# Sequence changes in a minibinder against a KTSC domain protein

The target was a KTSC domain-containing protein from Alphaproteobacteria.

Target sequence: MPSTSIRKTEYDPDSKTLSVWFVASGKRYEFENVPPDIYAEFRAAFAKGRYFNDHIRNHFRYRLVPTDDR

Starting minibinder: SKAEKRQLRQQLRDDIYMEVGMENPNYQKIYNAASAAVAASSSSSSSSSSDDDDEAADRKFNELTLSYLKKNGEEETYKMYKKLQDKNYAILAQ

In silico complex, binder last:
């Protein structure tokens, strides 16, 4: 029942930045200007992958975050 | 249960799309093509299906997706999808 592709998420309500770490790629993506209501709905969603695909992935500017400084 | 397994199959498919779609913008076209091909090959009953029918549709979807990825030269995406598919099959086998 859980999402097997999300390793973890973090949300900063001050900057409205949502970070998502993916399991298979090991990559972290930052989504910008994500309203707190969207984050709350995402956290509460039963089918997180579907919610993400419908409401987040193509709706907010995002960037790939380097894993660490080298 | 069978109903829970059907729901799980959909969730796992959505989870693959979530991760693969971030890595490859072209995946949406492949996903849509595979989904349409499976829908077109269904006989007619969408409201009443057994777990065996659901499993067969899922396998066909995965096989078509891998085939389309290979034909489009999406080698890294193919490898990622295969890895995720194997994990999903293991979950579904429980």
């Amino acid at each position: 029942m859980p999402s097997t592709s999300i390793r973890k998420t973090e949300y900063d309500p001050d900057s409205k930045t949502l970070s998502v770490w993916f399991v298979a790629s090991g990559k972290r993506y930052e989504f910008e200007n994500v309203p707190p209501d969207i984050y709350a709905e995402f956290r509460a969603a039963f089918a997180k992958g579907r919610y993400f695909n419908d409401h987040i992935r193509n709706h907010f500017r995002y960037r790939l975050v380097p894993t660490d400084d080298r | 249960s069978k109903a829970e397994k059907r729901q799980l199959r959909q969730q796992l498919r959505d989870d693959i799309y979530m991760e693969v779609g971030m890595e490859n913008p072209n995946y949406q076209k492949i996903y849509n093509a595979a989904s349409a091909a499976v829908a077109a090959s269904s006989s007619s009953s969408s409201s009443s299906s057994s777990d065996d029918d659901d499993e067969a549709a899922d396998r066909k979807f995965n096989e078509l997706t891998l085939s389309y990825l290979k034909k489009n030269g999406e080698e890294e995406t193919y490898k990622m999808y295969k890895k995720l598919q194997d994990k999903n099959y293991a979950i579904l086998a429980q």

Every structure and every change in binding described here was predicted by computation, and none was measured.

## Round 1: Tyr17 to Leu and Glu23 to Trp

Mutating Tyr17 to Leu and Glu23 to Trp, both in the binder's first helix, left predicted binding about the same. Leu17 still lay against the target's Asn53 and Arg57 but lacked the hydroxyl for a hydrogen bond to Arg57. Trp23 gave up a salt bridge to the target's Lys27 and a hydrogen bond to Tyr29, resting instead against Ser25 and Lys27.

New hydrogen bonds, from binder Gln28 to target Arg57 and from the binder's Met22 backbone to target Tyr29, may have offset the losses. The starting design remained the running best.

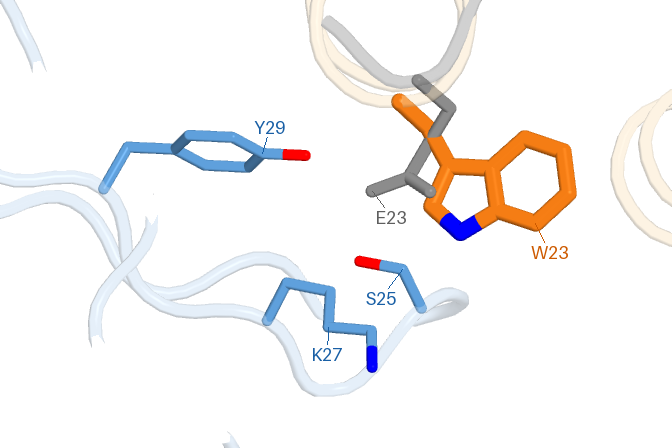
Glu23 to Trp, with the old side chain in gray, the new one in orange and the target's Ser25, Lys27 and Tyr29 in blue. In every panel, a dashed line is a polar contact in that particular model; some don't hold up in repeat predictions, and the text doesn't count them.

## Round 2: Ile16 to Met, Met18 to Glu and Glu23 to Lys

With Ile16 to Met, Met18 to Glu and Glu23 to Lys in the first helix, the design was predicted to bind far more weakly and was dropped. It could not be placed reliably on the target, so only the old contacts offered clues.

Ile16 had only grazed the target's Ser5, whereas Met18 had nestled among its Ile6, Phe22, Gly49 and Phe52, a nonpolar site where a carboxylate would probably be costly to bury. Lys23 put a positive charge where the target's Lys27 had found a negative partner. Either mismatch could have contributed.

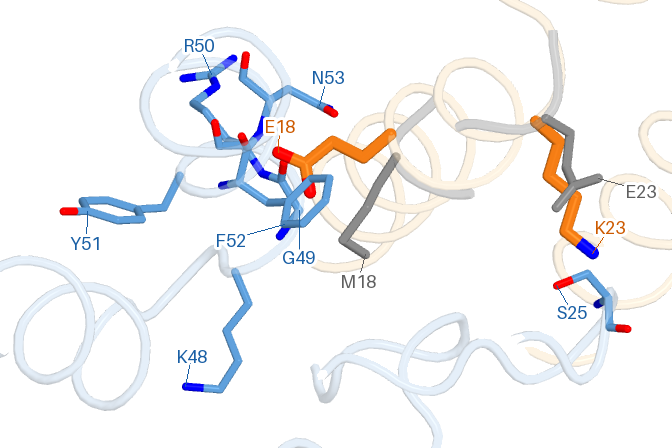
Met18 to Glu and Glu23 to Lys, with the variant laid onto the earlier design's pose near target residues including Ser25, Gly49 and Phe52.

## Round 3: Gln11 to Asn and Tyr17 to His

The first-helix mutations Gln11 to Asn and Tyr17 to His made no appreciable difference to the modelled interaction and were not kept. Gln11 had rested on the target's Phe46, which the shorter Asn11 hardly reached. His17 stayed against the target's Asn53 but lost Arg57. The contacts given up therefore seemed to matter little.

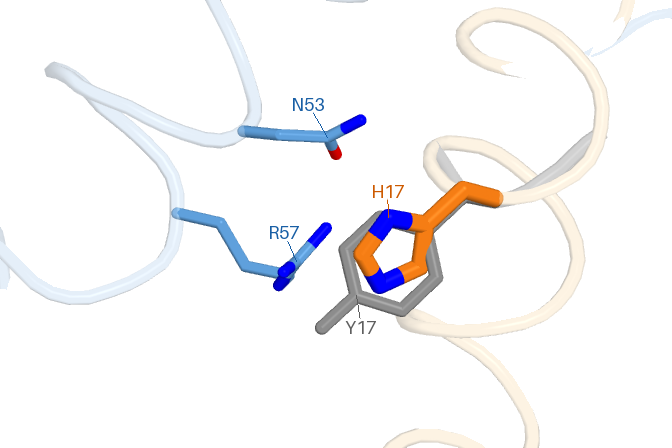
Tyr17 to His beside the target's Asn53 and Arg57.

## Round 4: Leu8 to Lys, Gln11 to Leu and Gly21 to Ala

After Leu8 to Lys, Gln11 to Leu and Gly21 to Ala, all in the first helix, predicted binding was essentially unchanged. Lys8 lost a faint contact with the target's Met1, while Leu11 spread across its Met1, Phe46 and Ala47. Ala21 settled against the target's Arg57 as binder Tyr17 let go of it. Gains and losses may have cancelled, and the starting design stayed the running best.

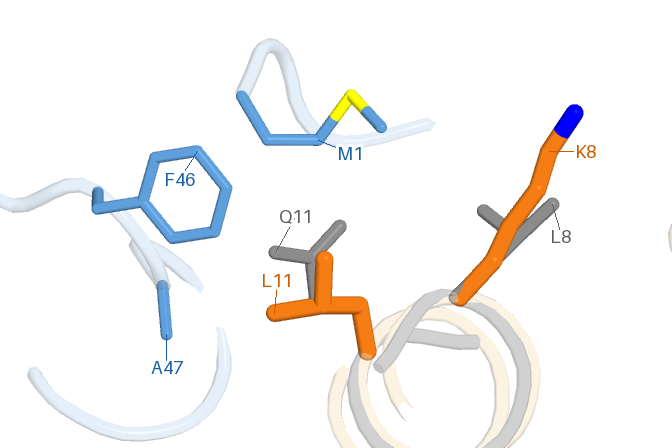
Gln11 to Leu and Leu8 to Lys with the target's Met1, Phe46 and Ala47.

## Round 5: Tyr17 to Ala, Met18 to Leu and Lys87 to Gln

The modelled interaction got weaker when Tyr17 to Ala and Met18 to Leu were combined with Lys87 to Gln in the fourth helix. Ala17 scarcely reached the target's Asn53 and Arg57, and Gln87 lost the lysine's hydrogen bond to the backbone of target Thr4. Leu18 stayed in the nonpolar site but exchanged the target's Gly49 for Asn53, while binder Met22 came away from target Phe52. The cost could not be assigned to any one mutation, and none was kept.

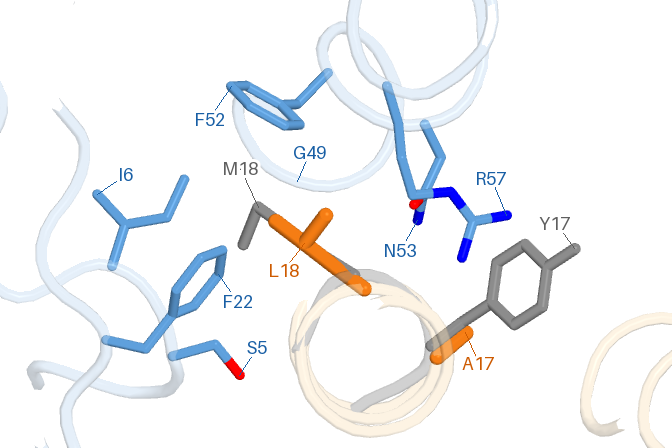
Met18 to Leu and Tyr17 to Ala among target residues including Ile6, Phe22, Phe52, Asn53 and Arg57.

## Round 6: Gln11 to Ala and Glu23 to Asp

With Gln11 to Ala and Glu23 to Asp, the design was predicted to bind more tightly and became the running best. Ala11 sat against the target's Ala47 in place of Phe46. Asp23 preserved the salt bridge to the target's Lys27, though not the hydrogen bond to Tyr29.

Elsewhere, binder Asp15 gained a hydrogen bond to the backbone of target Gly49, the binder's Met22 backbone bonded to target Tyr29, and binder Met80 met target Ser25. The shorter side chains may have let the helix seat better, although their separate effects were unknown.

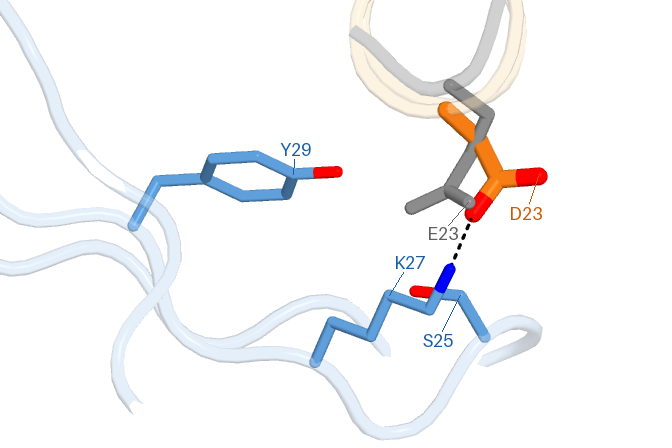
Glu23 to Asp with the target's Ser25, Lys27 and Tyr29.

## Round 7: Glu19 to Asp, Met22 to Pro and Lys83 to Arg

Glu19 to Asp and Met22 to Pro in the first helix, with Lys83 to Arg in the fourth, weakened predicted binding and were discarded. Asp19 retained the hydrogen bonds to the target's loop at Ala24 and Ser25, and Arg83, like the lysine, only brushed Ala24.

Met22 had reached into a target pocket formed by Phe22, Tyr29, Phe31, Phe52, Arg57 and Tyr62. Pro22 no longer met Phe22, Phe52 or Arg57 there. Proline also tends to distort helices, which made it the likeliest cause.

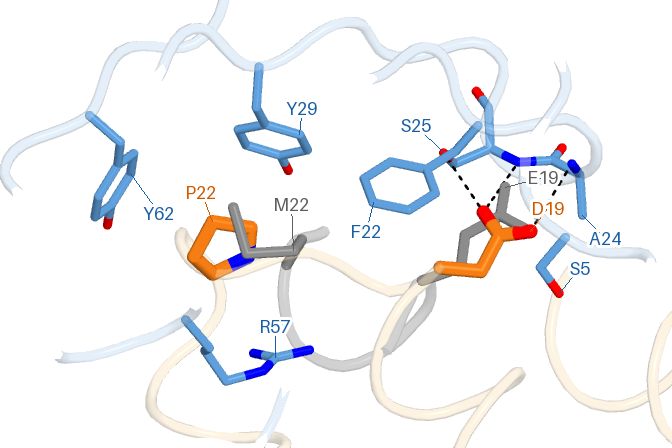
Met22 to Pro and Glu19 to Asp with target residues including Phe22, Ala24, Ser25, Tyr29 and Tyr62.

## Round 8: Met18 to Leu and Met22 to Leu

The variant carrying Met18 to Leu and Met22 to Leu was predicted to bind more weakly, so the running best stood. Both leucines touched the same target residues as the methionines, and only the backbone hydrogen bond from position 22 to target Tyr29 disappeared. The contacts thus explained little. Flexible, unbranched methionine may fit between aromatic rings better than branched leucine does.

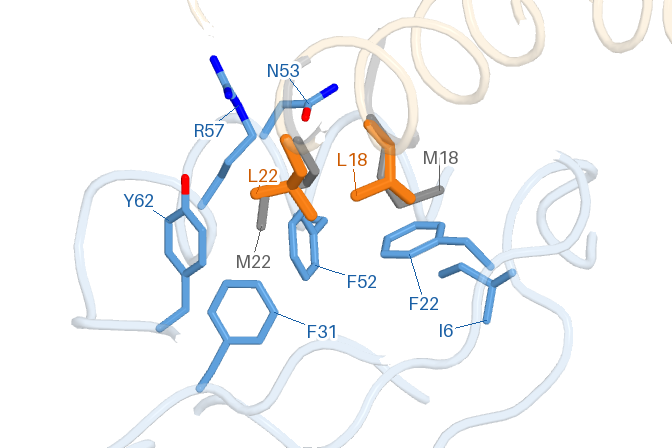
Met22 to Leu and Met18 to Leu with target residues including Ile6, Phe22, Phe31, Phe52 and Tyr62.

## Round 9: Lys5 to Arg and Lys87 to Leu

Lys5 to Arg in the first helix and Lys87 to Leu in the fourth strengthened the modelled interaction, and both were carried forward. Position 5 had no lasting contact with the target before or after. Lys87 had skimmed the target's Thr4 and Val23, and Leu87 skimmed only Val23. These contacts did not account for the gain.

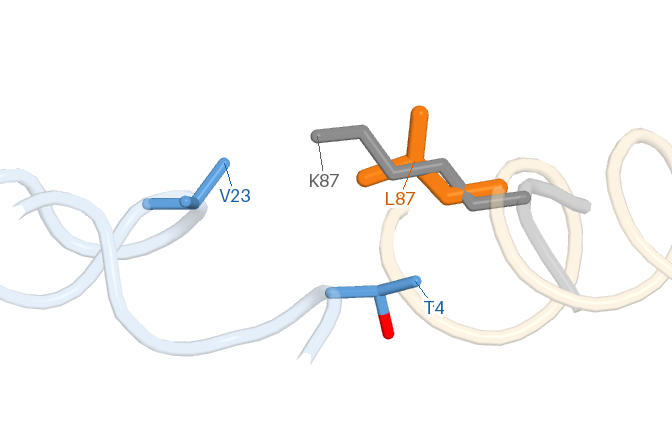
Lys87 to Leu near the target's Thr4 and Val23.

## Round 10: Ile16 to Met, Met18 to Ala and Asp23 to Pro

After Ile16 to Met, Met18 to Ala and Asp23 to Pro, predicted binding was much weaker, and the variant was set aside. Met16 made no persistent contact. Ala18 kept the target's Phe52 but no longer reached Ile6, Phe22 or Gly49. Pro23 forfeited the salt bridge to target Lys27, and another, between binder Asp14 and target Arg50, also vanished. Lost charge pairing, reduced packing and a proline in the helix were all plausible contributors.

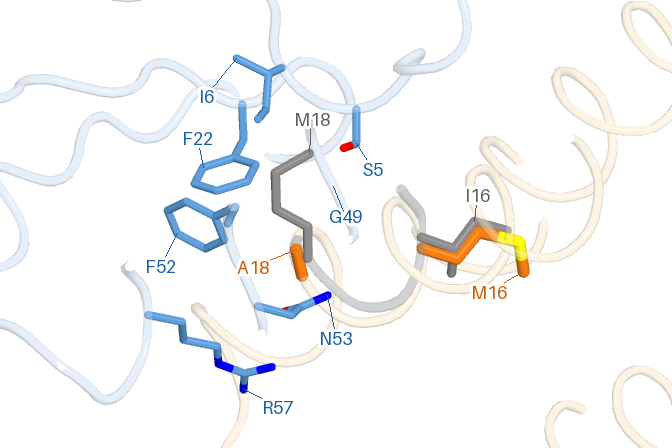
Met18 to Ala and Ile16 to Met with target residues including Ser5, Ile6, Phe22, Gly49 and Phe52.

## Round 11: Leu12 to Tyr and Lys83 to Val

Pairing Leu12 to Tyr in the first helix with Lys83 to Val in the fourth gave a weaker modelled interaction, and neither was kept. Tyr12 leaned more firmly on the target's Met1, while Val83 largely withdrew from its Ala24. Binder Met80 and Asn88 gained contacts with target Ala24 and Thr4, respectively, so lost contact was no clear explanation. Valine's low preference for helices may have played a part.

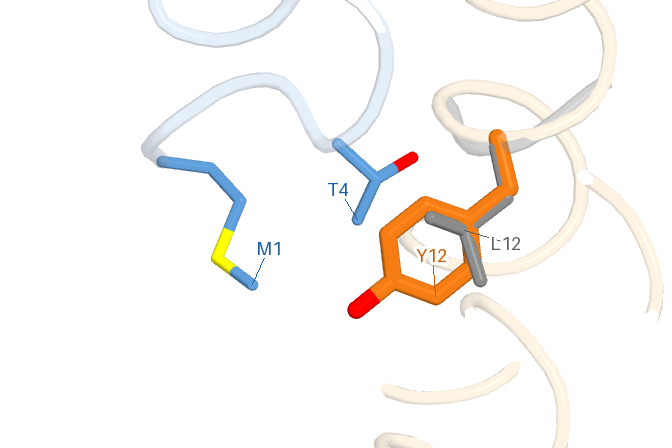
Leu12 to Tyr beside the target's Met1 and Thr4.

## Round 12: Gln10 to Ala, Gly21 to Asp and Met80 to Leu

With Gln10 to Ala and Gly21 to Asp in the first helix and Met80 to Leu in the fourth, the design was predicted to bind more weakly and was dropped. Ala10 lost only a glancing contact with the target's Arg50. Asp21 formed a salt bridge with target Arg57, and Leu80 covered target Ala24 as well as Ser25.

The richer contacts did not explain the result. One possibility was that stripping water from the aspartate cost more than its salt bridge returned.

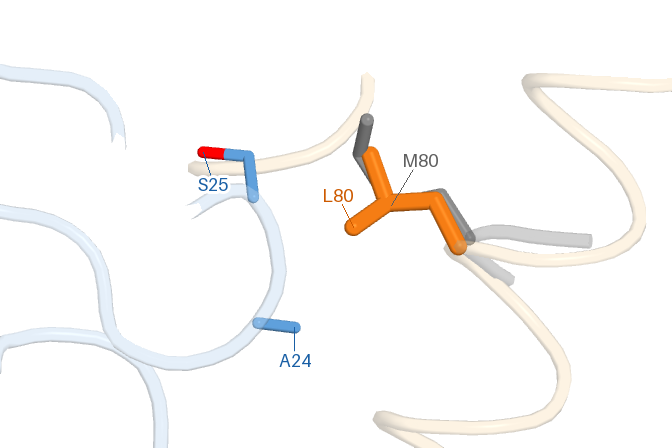
Met80 to Leu with the target's Ala24 and Ser25.

## Round 13: Glu19 to Leu and Gly21 to Leu

The modelled interaction became far weaker with Glu19 to Leu and Gly21 to Leu, and the running best was unchanged. No dependable arrangement of the complex emerged. Glu19 had hydrogen-bonded to the backbone of the target's Ala24 and Ser25 and to the Ser25 hydroxyl, which a leucine side chain cannot do. That loss was a likely cause, though crowding by Leu21 near target Arg57 could not be excluded.

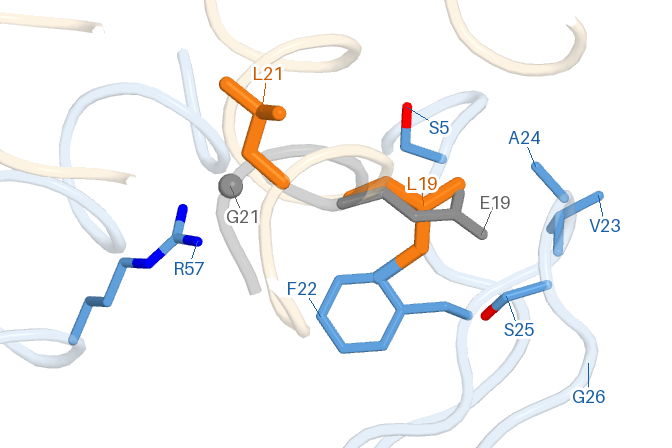
Glu19 to Leu and Gly21 to Leu with target residues including Phe22, Ala24, Ser25 and Arg57.

## Round 14: Gln7 to Ala, Lys60 to Arg and Glu63 to Asn

Gln7 to Ala in the first helix, with Lys60 to Arg and Glu63 to Asn in the third, tightened predicted binding and gave a new running best. None of these positions held a stable contact with the target before or after. Any effect was presumably indirect, perhaps through the binder's own fold.

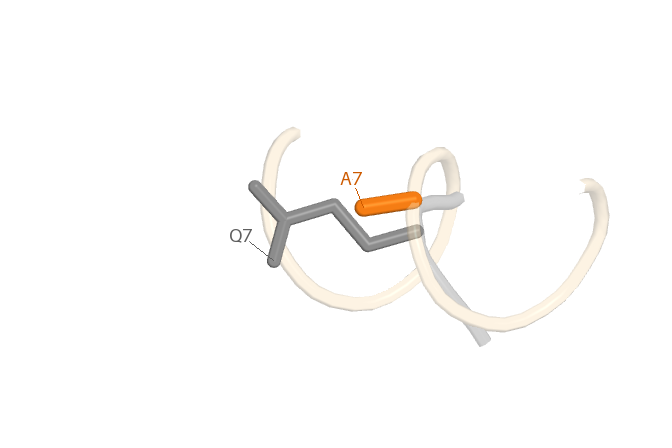
Gln7 to Ala, with no target residue close enough to be drawn.

## Round 15: Met18 to Ala, Gly21 to Gln and Ser45 to Gly

The variant with Met18 to Ala, Gly21 to Gln and the loop mutation Ser45 to Gly was predicted to bind more tightly and became the running best. Gln21 lay against the target's Arg57, which glycine had hardly touched, and position 45 stayed out of the interface. Ala18 again kept only target Phe52, and the binder's Met22 backbone lost its hydrogen bond to target Tyr29.

Packing by Gln21 may have compensated, but no mutation was tested alone. A large side chain at position 18 was evidently dispensable here, suggesting that the loss in round 10 depended on the accompanying mutations.

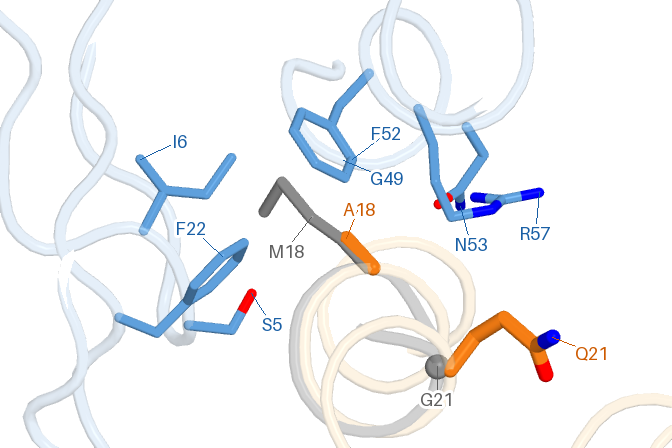
Met18 to Ala and Gly21 to Gln with target residues including Ile6, Phe22, Phe52 and Arg57.

## Round 16: Asp14 to Gln, Tyr17 to His and Glu19 to Trp

The first-helix mutations Asp14 to Gln, Tyr17 to His and Glu19 to Trp greatly weakened predicted binding and were not kept. The variant's position on the target was uncertain. Asp14 had lain against the target's Arg50, and Tyr17 against its Asn53. Since His17 had been tolerated in round 3, suspicion fell on the lost charge at position 14 and especially on bulky Trp19, which could not reproduce the carboxylate's hydrogen bonds to the target loop.

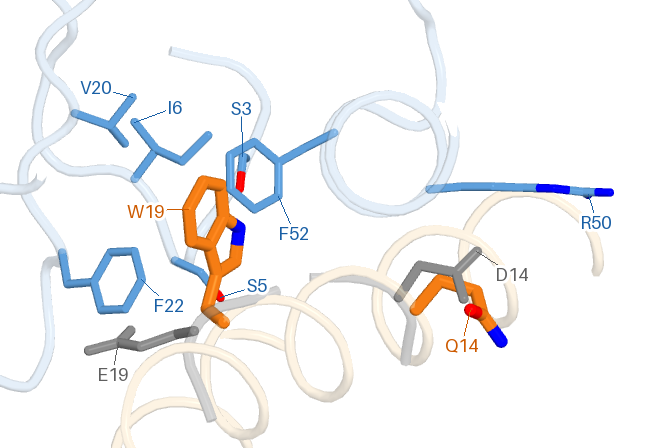
Glu19 to Trp and Asp14 to Gln with target residues including Ser5, Phe22, Arg50 and Phe52.

## The final design

The best design overall came from round 15 and was predicted to bind far more tightly than the start. It combined the mutations of rounds 6, 9, 14 and 15.

Final sequence: SKAERRALRQALRDDIYAEVQMDNPNYQKIYNAASAAVAASSSSGSSSSSDDDDEAADRRFNNLTLSYLKKNGEEETYKMYKKLQDLNYAILAQ

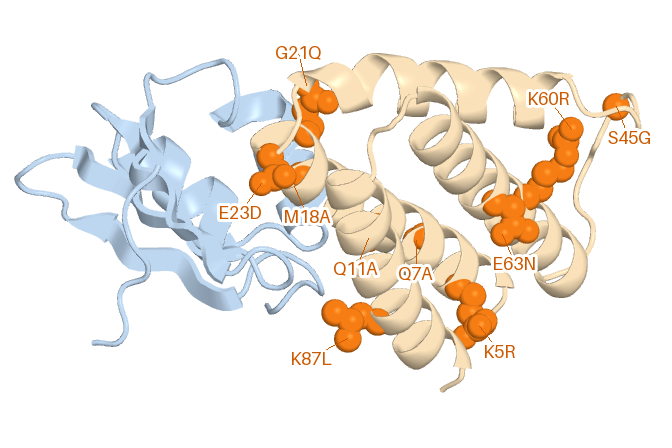
The whole final complex, with the target in pale blue, the binder in pale orange and the side chains that differ from the start as orange spheres.

## What this target wants from a binder

The predictions favored a helix carrying the interface from positions 14 to 23. At its center, Met22 filled the target's aromatic pocket and Glu19 hydrogen-bonded to the target loop at Ala24 and Ser25. Acidic residues surrounded them: Asp14 beside target Arg50, Asp15 bonded to the backbone of target Thr4 and Gly49, and Asp23 paired with target Lys27. From the fourth helix, Met80, Lys83 and Leu84 supplied long or nonpolar side chains against the same loop that Glu19 held, while Asn88 bonded to target Thr4.

The favored combinations also included a small Ala11, and Ala18 alongside a neutral Gln21, whereas position 17 tolerated Tyr, Leu or His. The predictions disfavored variants with a hydrophobic residue at 19, proline at 22 or 23, leucine at 18 or 22, an acid at 18 or 21, lysine at 23, or methionine at 16. Because mutations always came in groups, each of these preferences remained an inference.